Substitutions in an antibody Fv against a Fulvimarina MarR regulator

A tryptophan near the end of a helix, followed by two acidic residues, marks this site on a MarR family transcriptional regulator from Fulvimarina. The binder is an antibody Fv. All structures and binding outcomes here are computed from a model's assessment of the interface, not measured.

Target sequence: MTDKNATDIDWERLNESVVTRLHLDDALCFALYNATNAIIRAYRPLLHKINLTYPQYLVMMALWDEGAMRIVDVARRLDLAPNAITPLVDRLEKIELVSRVPSETDRRTSMIHLTDRGAELEKEASIIQQAISCNIALDSDRHGPLLHDLKRIVAGMEQGDLLRGREKKD

Starting binder: VH: EVTLKESGPALVKPTQTLTLTCTFSGFSVNDFGFRAGWIRQPPGKALEWLANINDKDIKKYNPSLKNRLTISKDTSKNQVVLTMTNMDPVDTATYYCARIRHRWFAVWGQGTMVTVSS VL: DIQMTQSPSSLSASVGDRVTITCLASEDVGYKLAWYQQKPGKAPKLLIYAAETLQSGVPSRFSGSGSGTDYTLTISSLQPEDFATYYCQQRSSDTPTFGGGTKVEIK

Binder residues carry HC or LC for heavy or light chain, and unprefixed residues belong to the target. Numbering is sequential along each chain. Each design is made from the parent sequence, meaning the best so far, and compared with it.

At the start, HC His102 hydrogen-bonds to the backbone of Trp64 and Gly67, while binder arginines pair with Asp65 and Glu66. HC Phe32 lies against another helix, and the light chain reaches the strand carrying Met111.

1. Q: Is LC Thr53Val something I'd regret ordering? A: No, it improves predicted binding. The threonine, in CDR-L2, only grazes Ala68, Met111 and His113, whereas valine packs against Ala68 and Met111. A methyl in place of a hydroxyl probably suits this nonpolar patch. LC Tyr31 also shifts from Arg70 toward Glu66 and Met69. This design becomes the parent sequence.

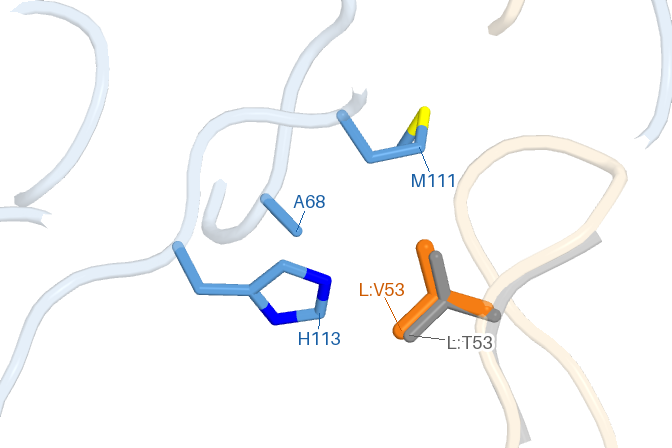
LC Thr53Val beside Ala68, Met111 and His113, with the old side chain gray, the new one orange and target residues blue. Each close-up shows one of several predicted models, with close polar atoms joined by dashes; only those that persist from model to model count as bonds in the text.

2. Q: Judge the LC Val53Leu design: does binding drop? A: Yes, it is predicted to drop. Leucine touches the same Ala68 and Met111, but neighboring LC Glu52 loses its hydrogen bonds to the backbone of Glu104 and Thr105. The longer side chain may nudge the loop out of position. Valine stays.

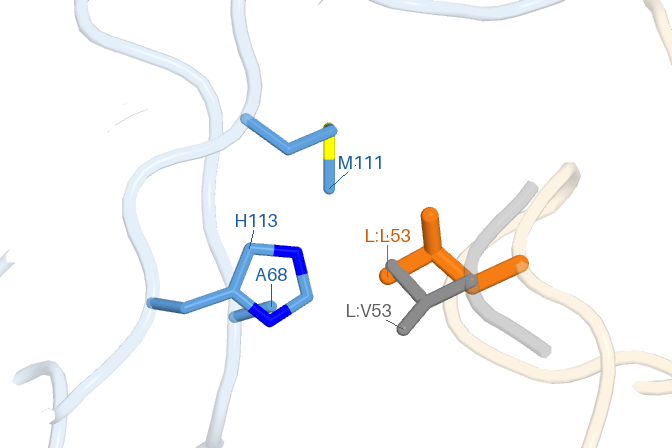
LC Val53Leu beside Ala68, Met111 and His113.

3. Q: Would ordering LC Tyr31Asn with LC Arg91Lys give me a better binder? A: No, a far worse one is predicted. In the parent sequence, the tyrosine hydrogen-bonds to Glu66 and rests against Glu66, Met69 and Asp73, while the arginine forms a salt bridge with Glu66. The model cannot place the new binder reliably, so its contacts are unknown, and neither substitution can be blamed alone. Both are dropped.

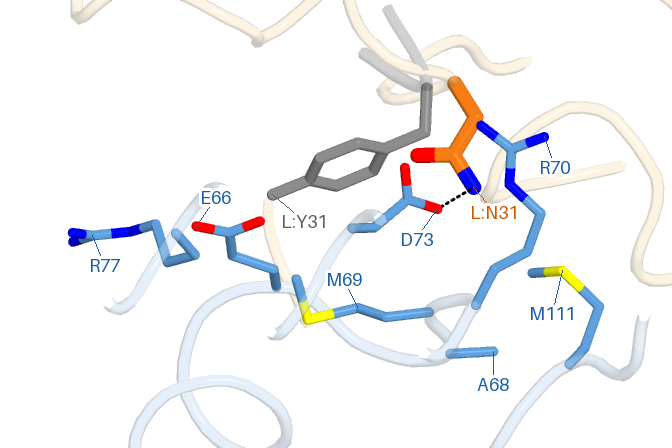
LC Tyr31Asn near Glu66, Met69, Arg70 and Asp73.

4. Q: In your view, do HC Phe32Tyr and LC Arg91Tyr together make the binder stick better? A: Yes, modelled binding improves. In CDR-H1, HC Tyr32 keeps the ring's packing against Glu122, Lys123 and Ser126 and adds a hydrogen bond to Glu122. In CDR-L3, LC Tyr91 gives up the salt bridge and merely brushes Glu66. HC His102, HC Arg103 and HC Trp104 gain packing against Trp64, Glu66 and Gly67 respectively, while LC Tyr31 leaves Glu66 and Met69. This comparison cannot divide the credit. Both substitutions enter the parent sequence.

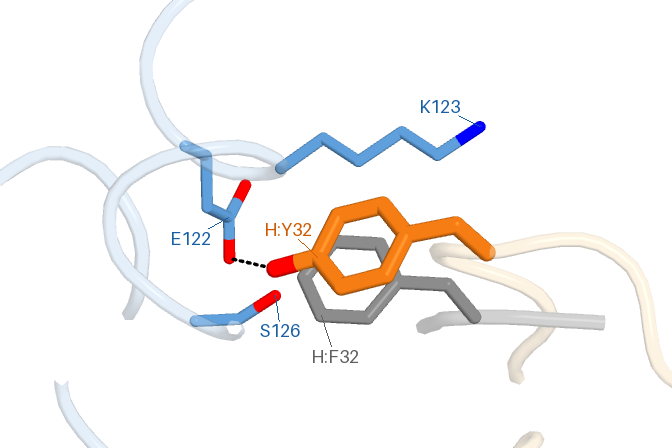
HC Phe32Tyr beside Glu122, Lys123 and Ser126.

5. Q: Does HC Tyr32Met with LC Val53Thr hurt binding? A: Yes, predicted binding suffers badly. The pair removes the ring lying on Glu122, Lys123 and Ser126 and returns a hydroxyl to where valine now meets His113. No trustworthy pose emerges, so the share of each is unclear. The parent sequence stands.

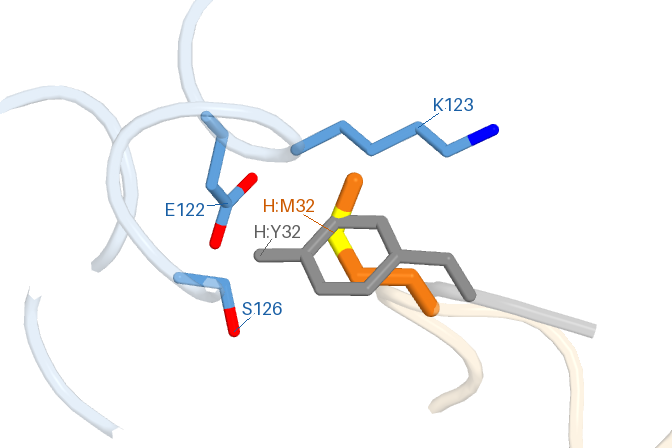
HC Tyr32Met beside Glu122, Lys123 and Ser126.

6. Q: Would I regret ordering HC His102Arg? A: Probably; computed binding gets much worse. This CDR-H3 histidine hydrogen-bonds to the backbone of Leu63, Trp64 and Gly67. Arginine keeps the packing against Trp64, Glu66 and Gly67 and gains a salt bridge to Glu122, but holds only the Trp64 backbone bond. A long, charged side chain may fit this helix end less well than a ring does. Histidine stays.

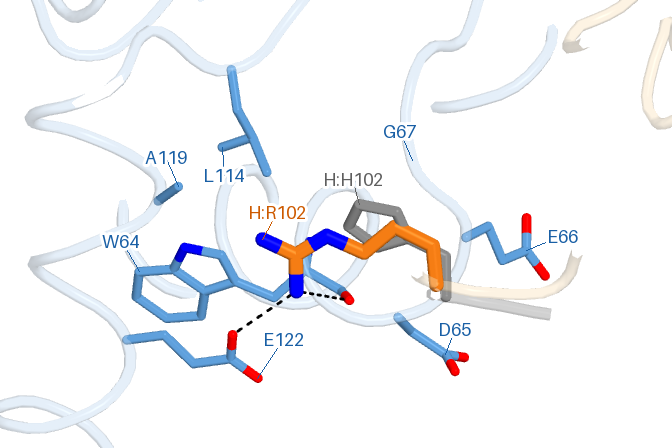
HC His102Arg near Trp64, Glu66, Gly67 and Glu122.

7. Q: Judge the HC His102Tyr design: does binding drop? A: No, it holds about steady in the prediction. Tyrosine loses the histidine's backbone hydrogen bonds, yet still lies against Trp64, Glu66 and Gly67 and also reaches Asp65 and Leu114. Broader packing plausibly offsets the lost bonds. With no clear gain, the parent sequence keeps histidine.

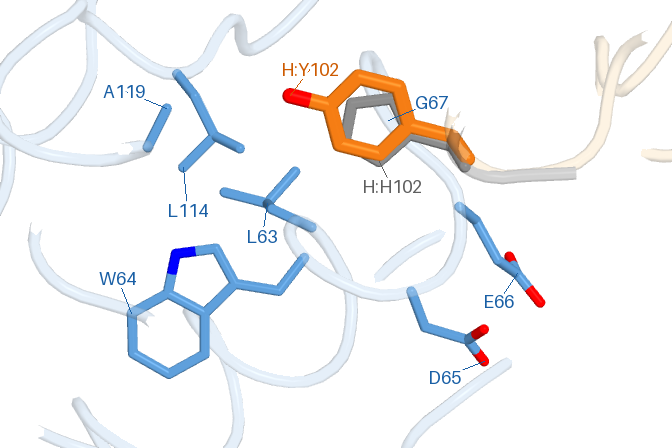
HC His102Tyr near Trp64, Asp65, Glu66, Gly67 and Leu114.

8. Q: Would LC Tyr31Asp with LC Ala50Trp give me a better binder than I have now? A: No, the model expects a far worse one. In the parent sequence, the tyrosine leans on Arg70 and hydrogen-bonds to Thr105, and the alanine sits against Ala68 and Met111. The new design has no dependable placement. Losing the tyrosine ring, crowding the alanine's space, or both could be responsible. Neither substitution is kept.

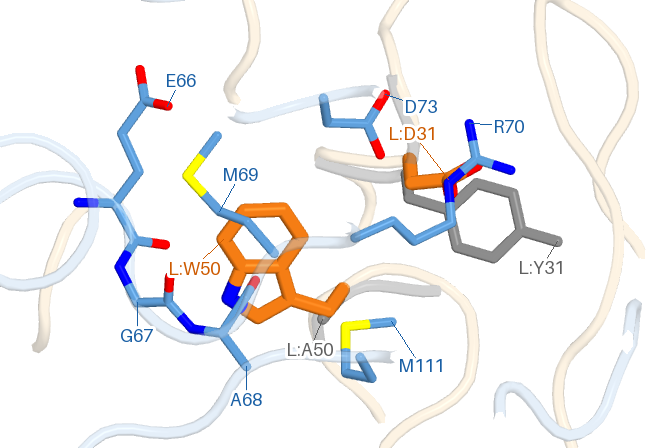
LC Tyr31Asp and LC Ala50Trp, laid onto the parent sequence's pose, near Ala68, Arg70, Asp73 and Met111.

9. Q: Does LC Gly30Asn make the binder stick better to the target? A: No, it makes predicted binding worse. The CDR-L1 glycine scarcely reaches Asp73 and Arg76, while asparagine packs against Arg76 and hydrogen-bonds to it. These added contacts do not explain the decline. Glycine stays.

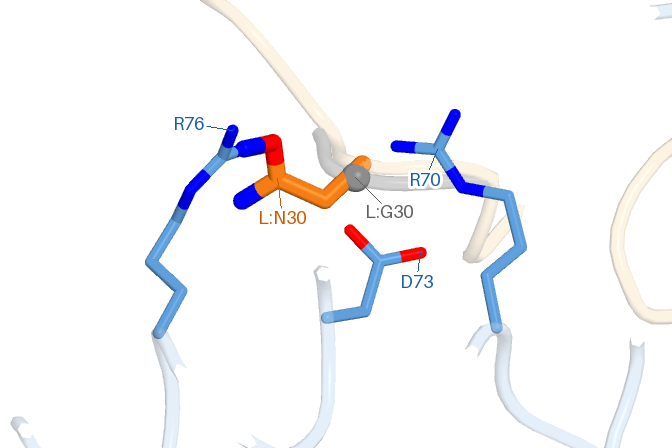
LC Gly30Asn near Arg70, Asp73 and Arg76.

10. Q: Does HC Tyr32Phe hurt binding? A: No, it is predicted to help. Phenylalanine loses the hydrogen bond to Glu122 but still packs against Glu122, Lys123 and Ser126. Perhaps that bond does not repay the cost of taking the hydroxyl out of water. This design becomes the parent sequence. It differs from design 1 only by LC Arg91Tyr, so that substitution accounts for the advance over design 1.

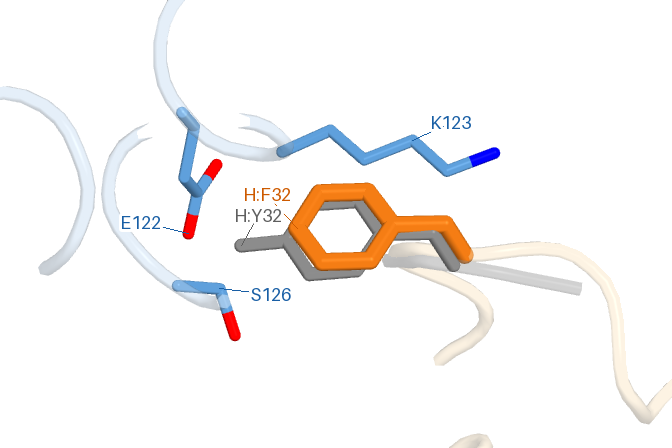
HC Tyr32Phe beside Glu122, Lys123 and Ser126.

11. Q: Is LC Gly30Leu something I'd regret ordering? A: Not really; modelled binding is essentially unchanged. Leucine rests against Arg76, which glycine only skims. HC Arg103 gains a salt bridge to Glu66 but loses packing against Asp65, and LC Glu52 loses packing against Glu104. The gains and losses may cancel. The parent sequence keeps glycine.

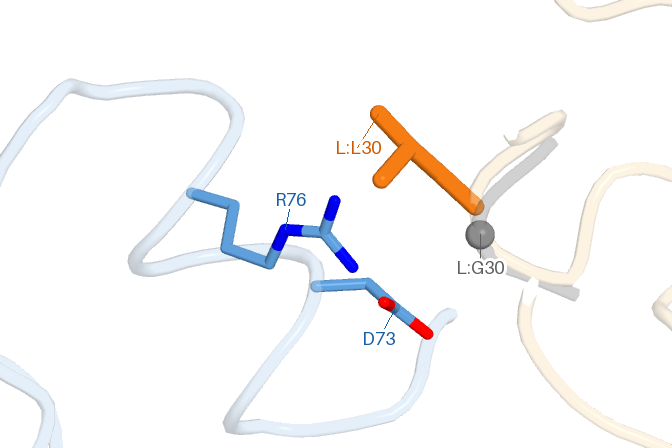
LC Gly30Leu beside Asp73 and Arg76.

12. Q: Judge HC Arg103Tyr with LC Tyr31Asn: does binding drop? A: Yes, predicted binding drops steeply. HC Tyr103 still lies against Asp65 and Glu66, but a hydrogen bond replaces the salt bridge to Asp65. LC Asn31 makes only glancing contacts, where tyrosine packs against Arg70 and Met111 and hydrogen-bonds to Thr105. HC Trp104 and LC Ala50 also lose packing against Gly67 and Ala68 respectively. The missing charge and the missing ring could each matter, and neither substitution is carried forward.

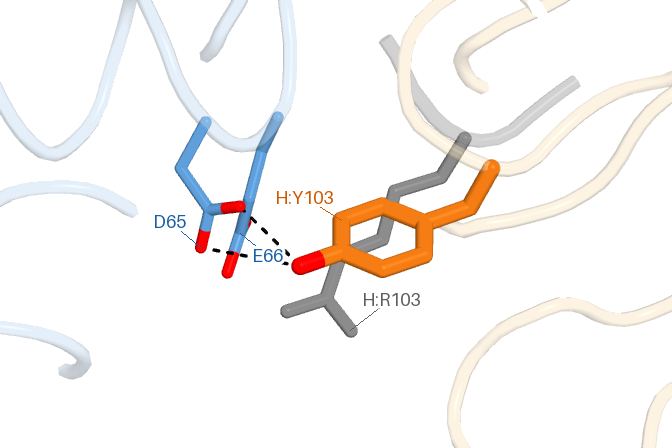
HC Arg103Tyr beside Asp65 and Glu66.

13. Q: Would ordering LC Ala50Tyr give me a better binder? A: No, a much worse one is expected. Alanine's methyl sits against Ala68 and Met111, and with tyrosine the model finds no convincing arrangement of the complex. There is probably no room for a large ring, which also fits the tryptophan in design 8. Alanine stays.

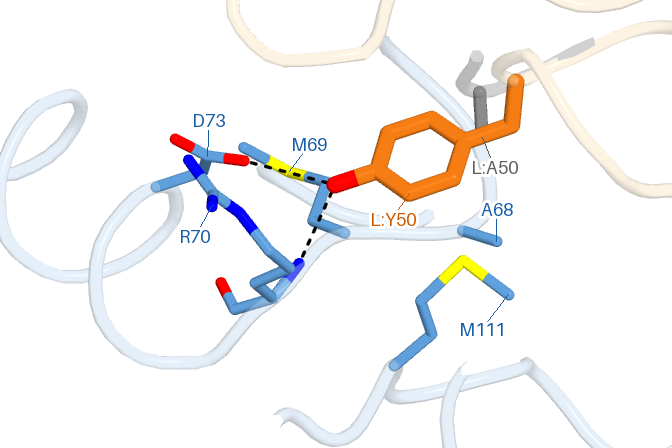
LC Ala50Tyr near Ala68, Met69, Arg70 and Met111.

14. Q: What is your view of LC Lys32Ile: does the binder stick better? A: No, computed binding is far worse. Although close to the like-charged Arg77, this CDR-L1 lysine packs against Glu66 and forms a salt bridge with it. The isoleucine design cannot be positioned with confidence. A branched, uncharged side chain likely leaves Glu66 without an important partner. Lysine stays.

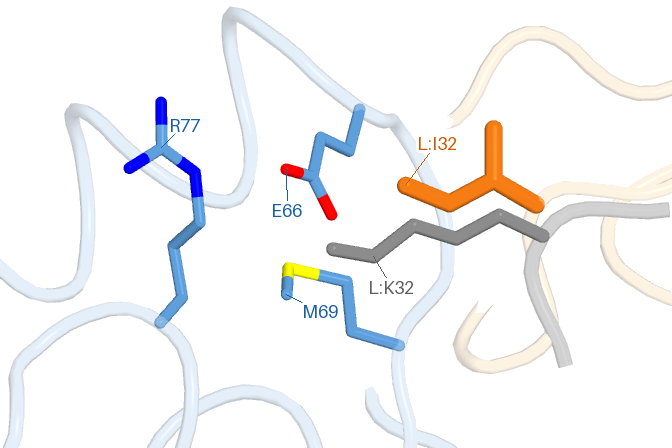
LC Lys32Ile near Glu66, Met69 and Arg77.

15. Q: Does LC Tyr31Glu hurt binding? A: Yes, it hurts predicted binding. Glutamate keeps the packing against Arg70 and adds a salt bridge to it, but loses Met111 and the Thr105 hydrogen bond and brings negative charge near Asp73. The new charge pair apparently cannot cover those costs. Tyrosine stays.

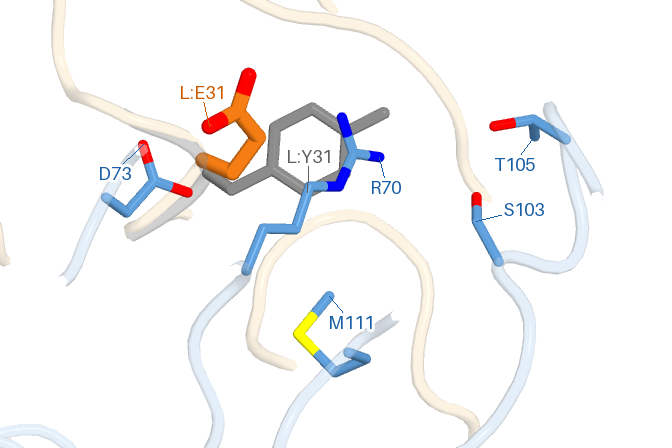
LC Tyr31Glu near Arg70, Asp73, Thr105 and Met111.

The best overall is design 10, which differs from the start by LC Thr53Val and LC Arg91Tyr. It is predicted to bind far better than the starting binder, with moderate confidence in the modelled interface.

Final sequence: VH: EVTLKESGPALVKPTQTLTLTCTFSGFSVNDFGFRAGWIRQPPGKALEWLANINDKDIKKYNPSLKNRLTISKDTSKNQVVLTMTNMDPVDTATYYCARIRHRWFAVWGQGTMVTVSS VL: DIQMTQSPSSLSASVGDRVTITCLASEDVGYKLAWYQQKPGKAPKLLIYAAEVLQSGVPSRFSGSGSGTDYTLTISSLQPEDFATYYCQQYSSDTPTFGGGTKVEIK

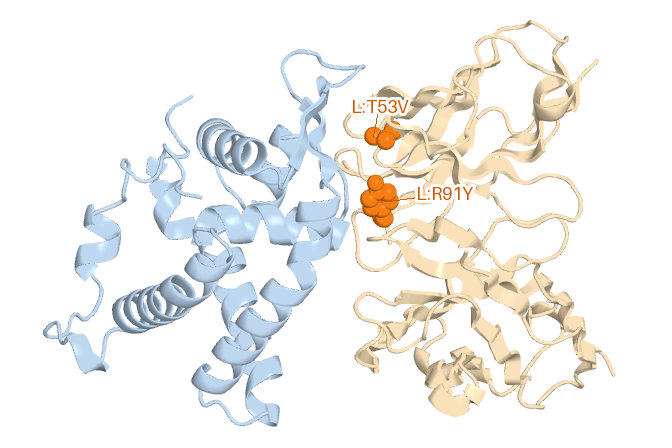
The whole final complex, with the target pale blue, the binder pale orange, and the side chains from LC Thr53Val and LC Arg91Tyr as orange spheres.

Against this target, the predictions favor a ring at HC 102, histidine or tyrosine, beside Trp64 and Gly67. They favor positive partners for the acidic pair: LC Lys32 for Glu66 and, less certainly because it is never changed alone, HC Arg103 for Asp65. At LC 91, however, tyrosine does better than arginine.

Around that center, the predictions favor phenylalanine at HC 32 on the Glu122 helix, tyrosine at LC 31 across Arg70 and Met111, and the small nonpolar LC Ala50 and LC Val53 on the Met111 patch. They disfavor large rings at LC 50, leucine or threonine at LC 53, glutamate at LC 31, isoleucine at LC 32 and arginine at HC 102. LC 30 accepts glycine or leucine better than asparagine. An added hydrogen bond or salt bridge is not by itself a reason to expect stronger binding here.